# Mutating a nanobody against a Streptomycetaceae protein

The starting design was a nanobody (VHH) lying side-on against a molybdopterin dinucleotide-binding domain-containing protein from Streptomycetaceae, possibly just one domain of it. All structures and binding effects described here were computed, and none was measured.

Target: MPAGYKHFFKLDSAKKVSGNTVVRVTPQTCKVNTENDEDVVYTPSGAARSLGFASGASVKVLRDTTTVKVAPKWLVNHELTNTPYFHYRVNGQNQITAMQEIYHP

Starting nanobody: EVQLVESGGGLVQTGGSLRLSCTASGSISIFNEIGWYRQVPGTQYELVAGIDKRGSIFYEDSVKGRFTISRDNAKNTLYLQMNSLKPEDTGMYYCAGWNKATGKASWGQGTQVTVSS

Structure prediction before any mutation:
């Protein structure tokens, strides 16, 4: 369960730039609304931006209810069918070190 | 529901080869993507190689050039030819397919690959 105190983004696209994977993302604020019948609500919290990946970055996506690890480059040819939200971490050079897809009904 | 059964794992020395097979109980063409995952004990499933509905193929960098994924839709079978095996390739290998329209995944029971020094 994501808390409103972690970093979140929506994955907009991925592409290969000079042999490296670069993603386009839109930062999100996440809140859990237990009083209004359940759902986690994501709201854009900043402008879309491009991020690269740190060496050894961990990318985890959902297949059904199973979390699977993929290489960052896998995102380039992966078609986005729903609005895929991730919690993520970056290093001091603003490169992704970890991103994990959030279950969203 | 399509069931998947893996076979072809075993014990092999470094530099050896194995061919994994994944036989489906129904058409594998229902999957938007189907592929091979491996699990190192105590870790998450990692995608090793996959084929999507368009026939586009993905390989993890550490296996590219050594492993070849293929499928035979008429036999409802997915293959993984594993050459030049390394101890780092040791793990339980699973065949899995993803149906985007239903959101459901089908997973096999796994086949063990052990590569000795």
């Amino acid at each position: 369960m994501p808390a409103g105190y972690k970093h979140f983004f929506k994955l907009d696209s991925a592409k290969k730039v000079s042999g490296n994977t670069v993603v386009r993302v839109t930062p999100q604020t996440c809140k859990v609304n237990t009083e209004n019948d359940e759902d986690v609500v994501y709201t854009p919290s900043g402008a879309a931006r491009s991020l690269g990946f740190a060496s050894g970055a961990s990318v985890k996506v959902l297949r059904d209810t199973t979390t699977v690890k993929v290489a960052p480059k896998w995102l380039v040819n992966h078609e986005l069918t729903n609005t895929p939200y991730f919690h993520y971490r970056v290093n001091g050079q603003n490169q992704i070190t970890a991103m994990q897809e959030i279950y969203h009904p | 529901e399509v069931q998947l059964v893996e076979s072809g794992g075993g014990l092999v020395q470094t530099g050896g080869s194995l061919r994994l097979s994944c036989t489906a109980s129904g058409s594998i063409s229902i999957f938007n993507e189907i592929g091979w995952y491996r699990q190192v004990p105590g870790t998450q499933y990692e995608l090793v190689a996959g084929i999507d509905k368009r026939g586009s193929i993905f390989y993890e960098d550490s296996v590219k050039g050594r492993f070849t994924i293929s499928r035979d839709n008429a036999k409802n079978t997915l293959y993984l030819q594993m050459n030049s095996l390394k101890p780092e390739d040791t793990g339980m290998y699973y065949c899995a397919g993803w149906n985007k329209a239903t959101g459901k995944a089908s997973w096999g029971q796994g086949t063990q690959v052990t590569v000795s020094s």

Numbering is sequential along each chain and follows no antibody scheme. The binder's framework met a target strand: Tyr45 and Leu47 made backbone hydrogen bonds with target Lys69, while Tyr37, Tyr45 and Trp107 covered target Thr66 and Val68. Binder Leu47, Phe58, Tyr59 and Asp61 faced the target helix bearing Lys73 and Trp74. Binder Glu33, Trp98 and Ala105 surrounded target Arg63.

## Round 1: E33G/F58Y

Glu33 in CDR1 formed a salt bridge with target Arg63, and Phe58 in CDR2 rested on target Lys73 and Trp74. Predicted binding, given E33G/F58Y, dropped sharply. No reliable pose emerged. Glycine cannot pair with arginine, a plausible cause, although the two mutations were not separated.

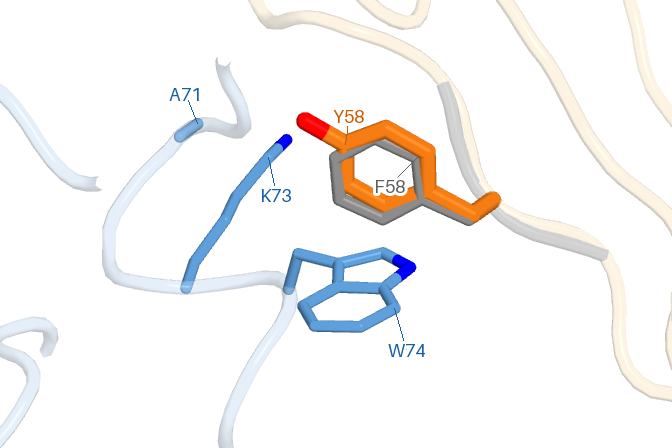
F58Y laid onto the earlier pose near target Ala71, Lys73 and Trp74, with the old side chain gray, the new one orange and target residues blue. Each close-up shows one of several predicted models, with close polar atoms joined by dashes; the text follows the consensus of the predictions, so the two can differ.

## Round 2: Y59E/A105H

Tyr59 hydrogen-bonded through its backbone to target Lys73. Ala105 in CDR3 touched target Arg63 and made a backbone hydrogen bond to target Asp64. The computed outcome was a strongly destabilized complex, with no dependable placement. Histidine may have been too bulky for alanine's niche.

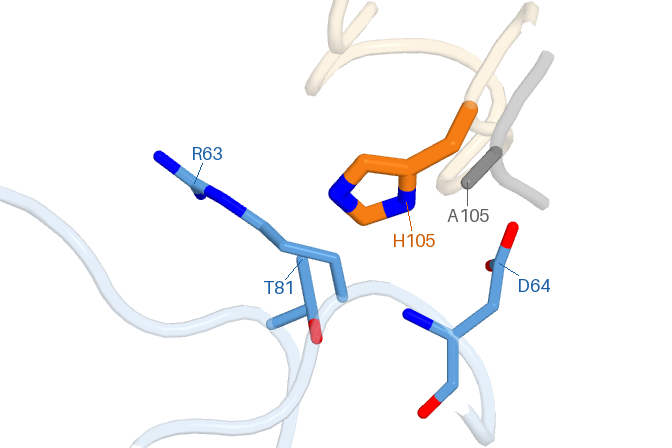
A105H beside target Arg63, Asp64 and Thr81.

## Round 3: R54E/W98E

Arg54 in CDR2 had no lasting target contact, whereas Trp98 in CDR3 lay against target Arg63. With R54E/W98E, the binder was expected to bind far less tightly. Its position became uncertain. A negative charge near the arginine perhaps could not replace tryptophan's broad packing face.

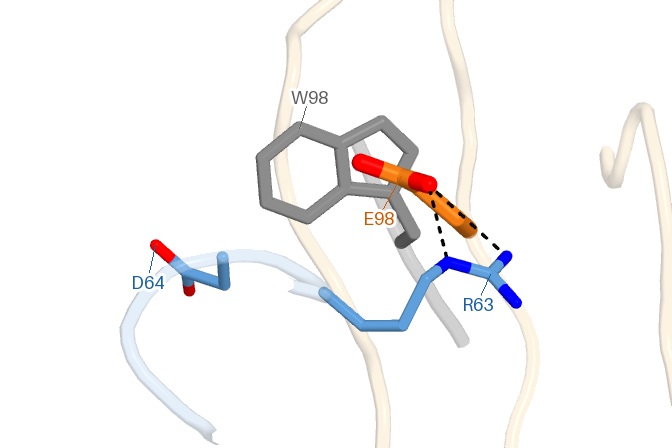
W98E beside target Arg63 and Asp64.

## Round 4: F58L/K104Y

Phe58 leaned on target Lys73 and Trp74, and Lys104 in CDR3 only grazed target Asp64. Modelled binding fell steeply, leaving no credible pose. Leucine may have covered the helix less well than a flat ring, though Tyr104 could also have interfered.

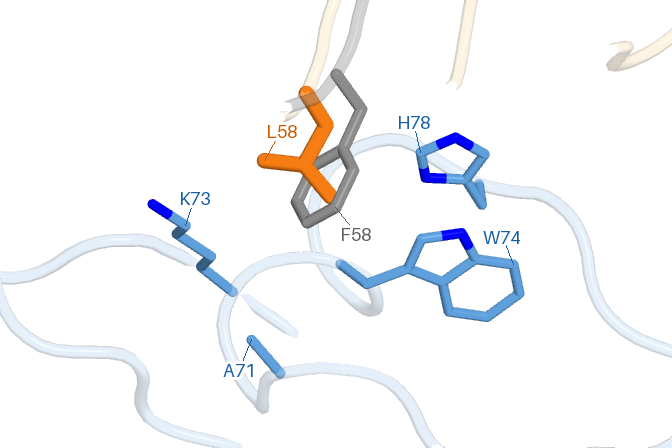
F58L beside target Ala71, Lys73, Trp74 and His78.

## Round 5: F58W/K100Y

This pair changed the same helix-facing Phe58 and CDR3's Lys100, which brushed target Glu79. It was predicted to destabilize the complex severely. No arrangement was trustworthy. Tryptophan may have crowded the helix, and tyrosine removed a positive charge near the glutamate.

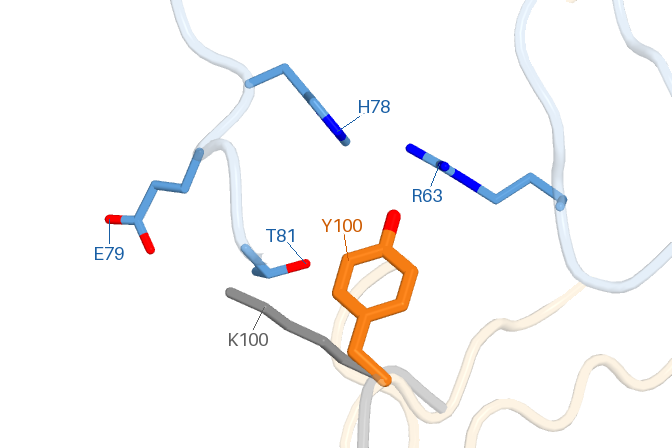
K100Y laid onto the earlier pose near target Arg63, His78, Glu79 and Thr81.

## Round 6: R54F/A105P

Arg54 lacked a steady partner, while Ala105 contacted target Arg63 and Asp64. The variant was expected to bind much less tightly and could not be placed reliably. Proline lacks an amide hydrogen and restricts the backbone, which may have disrupted the bond to target Asp64.

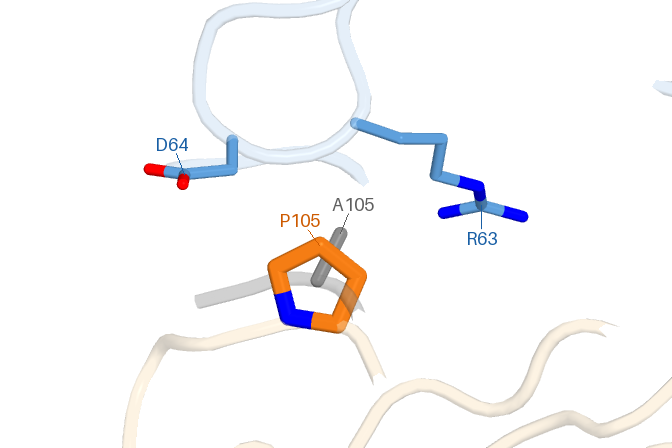
A105P beside target Arg63 and Asp64.

## Round 7: E33S/A105T

Glu33 and Ala105 both met target Arg63, by charge and by packing respectively. Predicted binding dropped heavily, and the pose was unresolved. Serine's lack of charge or threonine's branched bulk could have been responsible.

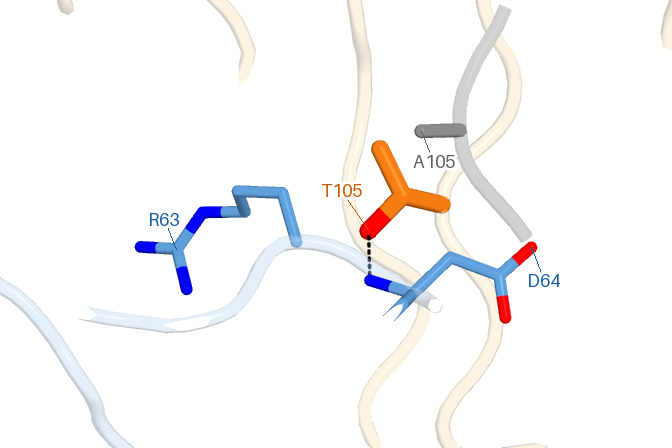
A105T beside target Arg63 and Asp64.

## Round 8: D52T/R54Y

Neither Asp52 nor Arg54, both in CDR2, contacted the target consistently. D52T/R54Y stabilized the modelled complex and became the running best.

Thr52 lightly touched target Asn77 and His78, while Tyr54 made no steady contact. Binder Glu33 gained packing on target Trp74, and Phe58 on target Ala71 and His78, although Tyr59 lost its hydrogen bond. Removing two charges may have let this face settle closer to the helix, but neither mutation can be credited alone.

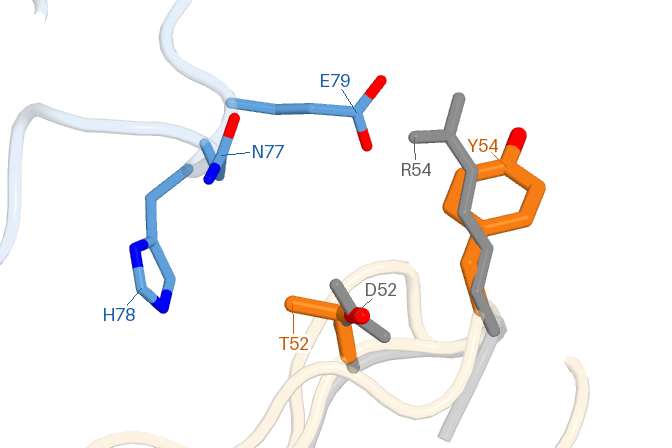
D52T/R54Y near target Asn77, His78 and Glu79.

## Round 9: Y59Q/K100S

In the running best, Tyr59 skimmed target Lys73, while Lys100 formed a salt bridge with target Glu79 and a hydrogen bond to the backbone of target Leu80. With Y59Q/K100S, the binder was expected to bind less tightly.

Gln59 restored the backbone bond to target Lys73, but Ser100 scarcely reached target Glu79, and binder Trp98 lost contact with target Glu79 and Leu80. The looser hold on this loop probably outweighed the gain.

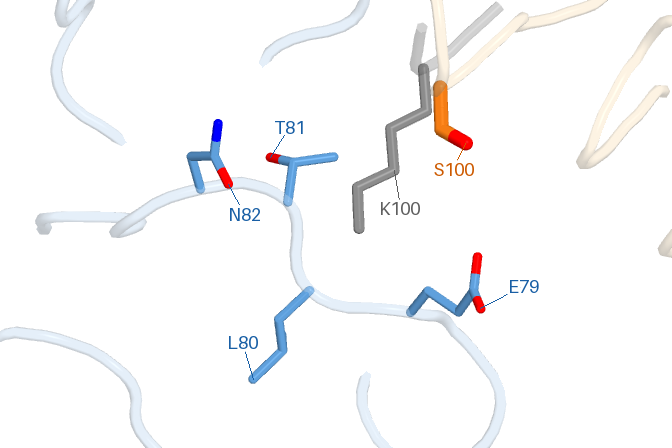
K100S beside target Glu79, Leu80, Thr81 and Asn82.

## Round 10: E33T/G103A

Glu33 now hydrogen-bonded to target Trp74 as well as pairing with target Arg63. Gly103 in CDR3 just reached target Asp64. Computed binding fell sharply, without a convincing pose. Threonine could not keep the salt bridge, and alanine may have constrained CDR3.

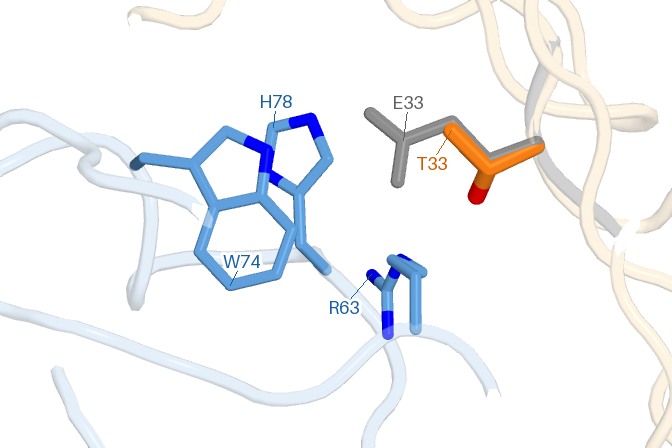
E33T laid onto the earlier pose near target Arg63, Trp74 and His78.

## Round 11: E33K/Y59F

Glu33 linked target Arg63 and Trp74, and Tyr59 made only glancing contact with target Lys73. The predicted outcome was a greatly destabilized complex of uncertain geometry. Lysine put a positive charge beside the arginine, a likelier cause than the lost tyrosine hydroxyl.

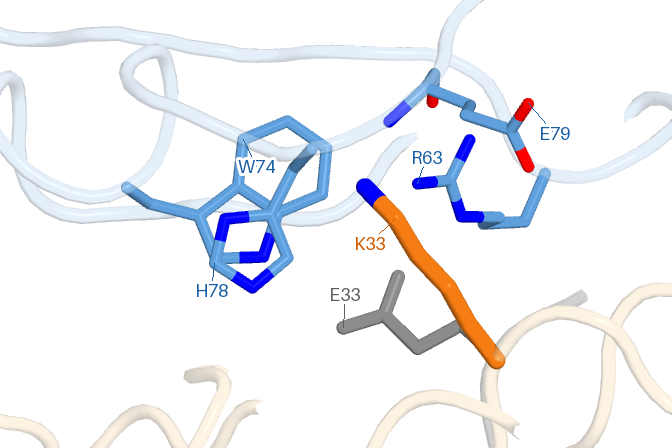
E33K laid onto the earlier pose near target Arg63, Trp74, His78 and Glu79.

## Round 12: E33W/K104W

Tryptophans replaced Glu33, the partner of target Arg63 and Trp74, and Lys104, at the fringe of target Asp64. The binder was expected to bind far less tightly, and no clear pose was found. Aromatic bulk apparently did not substitute for the carboxylate, although Trp104 may have contributed.

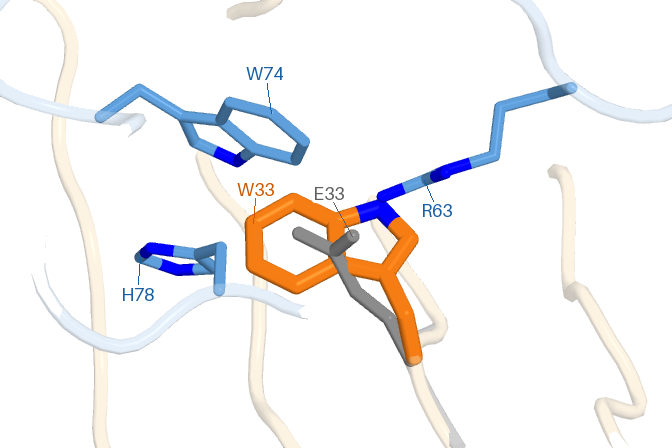
E33W laid onto the earlier pose near target Arg63, Trp74 and His78.

## Round 13: N32Y/F58Y

Asn32 in CDR1 hydrogen-bonded to target Glu79, and Phe58 sat against target Ala71, Lys73, Trp74 and His78. Predicted binding, given N32Y/F58Y, rose, making this the running best.

Tyr32 packed against target His78 and Glu79 and bonded to the latter's backbone. Tyr58 kept most of the ring's packing and added a hydrogen bond to the backbone of target Ala71, presumably through its hydroxyl. Binder Glu33 gained a bond to target His78. Either tyrosine may have helped, and the result suggested that E33G was the liability in round 1.

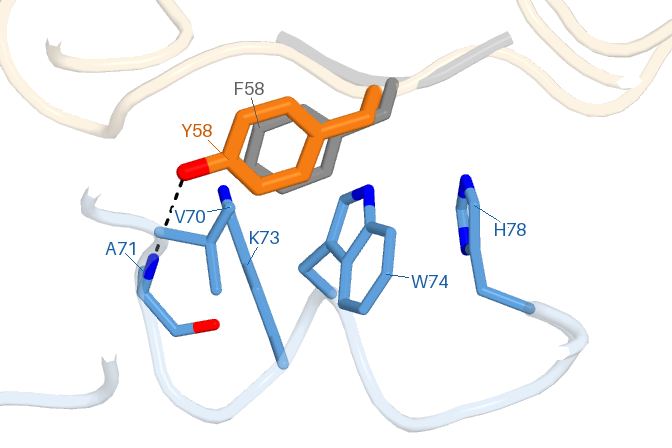
F58Y beside target Val70, Ala71, Lys73, Trp74 and His78.

## Round 14: Y32W/Y58M

Tyr32 and Tyr58 each combined packing with a bond to the target backbone, at Glu79 and Ala71 respectively. Replacing them strongly destabilized the modelled complex.

Trp32 shifted to target Asn77 and His78, and Met58 touched target Lys73, Trp74 and Asn77. Both hydrogen bonds disappeared, as did binder Lys100's bond to target Leu80 and Leu47's packing on target Trp74. The new shapes seemed to unsettle the wider interface.

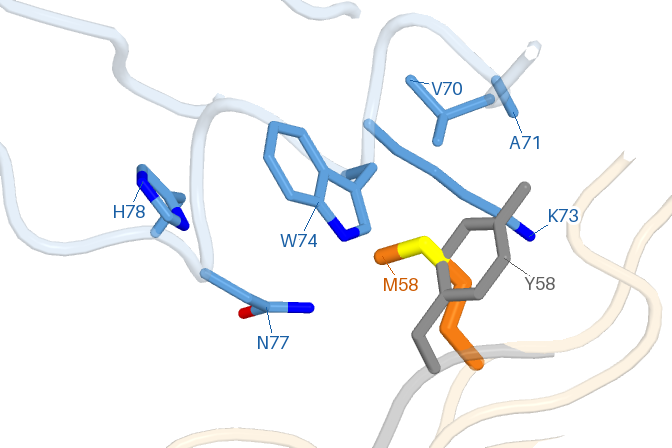
Y58M beside target Val70, Ala71, Lys73, Trp74, Asn77 and His78.

## Round 15: K100M/K104N

Lys100 lay along target Glu79 and bonded to the backbone of target Leu80, while Lys104 hardly met target Asp64. Much weaker binding was expected for this variant, which had no reliable pose. Methionine offers similar length but no charged, hydrogen-donating tip, which may explain the loss.

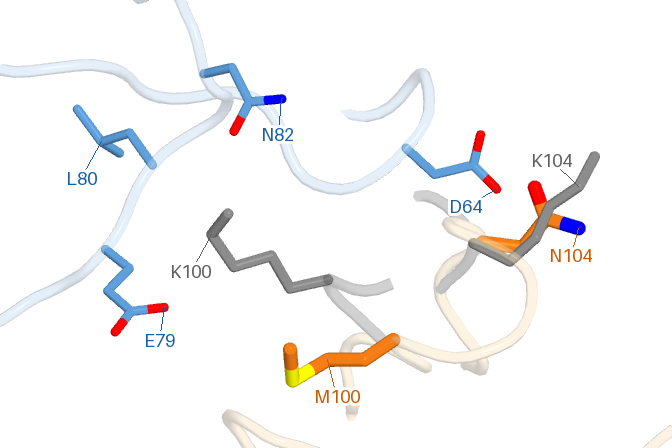
K100M/K104N laid onto the earlier pose near target Asp64, Glu79, Leu80 and Asn82.

## Round 16: Y32T/E33D

Tyr32 contacted target His78 and Glu79. Glu33 paired with target Arg63 and hydrogen-bonded to target Trp74 and His78. Predicted binding rose, and the variant became the running best.

Thr32 packed on target Glu79. Asp33 kept the salt bridge and touched target His78, and binder Trp98 regained packing on target Glu79. Hydrogen bonds were lost at both mutated positions, so the contacts did not readily explain the gain. The retained charge probably explains why this replacement of Glu33 was tolerated.

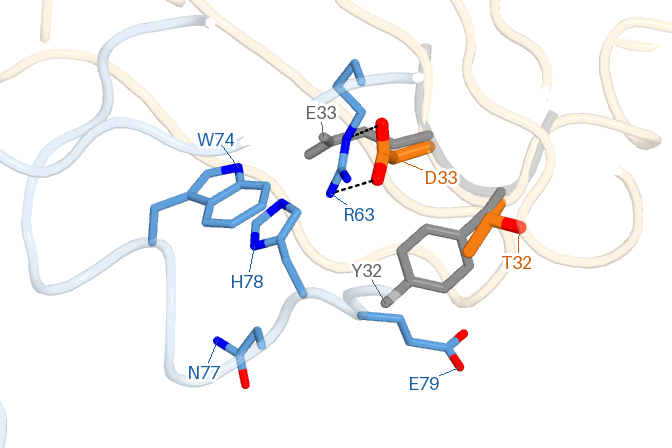
Y32T/E33D beside target Arg63, Trp74, Asn77, His78 and Glu79.

## Round 17: Y58F/W98Y

Tyr58 packed on the helix and bonded to the backbone of target Ala71, while Trp98 spanned target Arg63, Glu79 and Leu80. Y58F/W98Y was computed to destabilize the complex greatly.

Phe58 kept the packing but lost the hydrogen bond, and Tyr98 reached only target Arg63. The missing hydroxyl, the smaller ring at position 98, or both probably accounted for the drop.

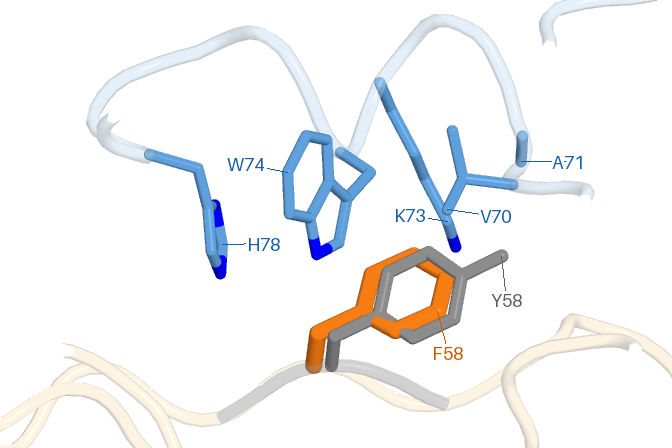
Y58F beside target Val70, Ala71, Lys73, Trp74 and His78.

## The final design and what the target wants

The best design came from round 16 and carried N32T/E33D/D52T/R54Y/F58Y relative to the start. It was predicted to bind far better, with a confidently modelled interface.

Final nanobody: EVQLVESGGGLVQTGGSLRLSCTASGSISIFTDIGWYRQVPGTQYELVAGITKYGSIYYEDSVKGRFTISRDNAKNTLYLQMNSLKPEDTGMYYCAGWNKATGKASWGQGTQVTVSS

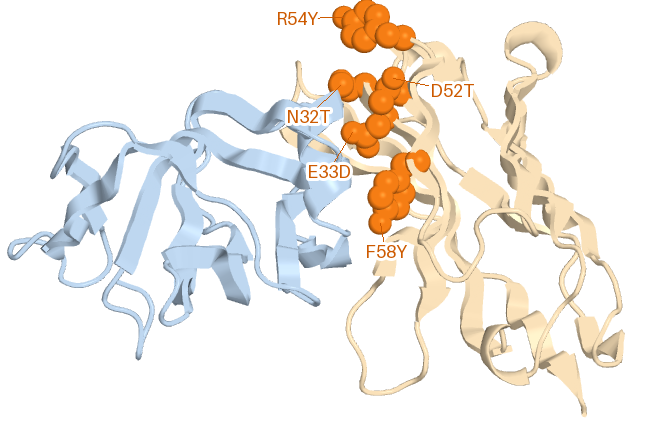
The whole final complex, with the target pale blue, the binder pale orange and side chains that differ from the start as orange spheres.

The predictions favor an acidic residue at binder position 33 facing target Arg63, a tyrosine at 58 that covers the helix and bonds to target Ala71, a broad tryptophan at 98, and a lysine at 100 for target Glu79 and Leu80. Alanine suits position 105 beside target Asp64. Uncharged Thr52 and Tyr54 were favored together, and position 32 accepted either tyrosine or threonine. Binder Tyr37, Tyr45, Leu47 and Trp107 along the target strand, and Asp61 paired with target Lys73, persisted in the final interface but were never varied.

The predictions disfavor neutral or positive residues at 33, leucine, methionine or tryptophan at 58, smaller side chains at 98, loss of the lysine at 100, and larger residues or proline at 105. Because every mutation came with a partner, these preferences remain inferences.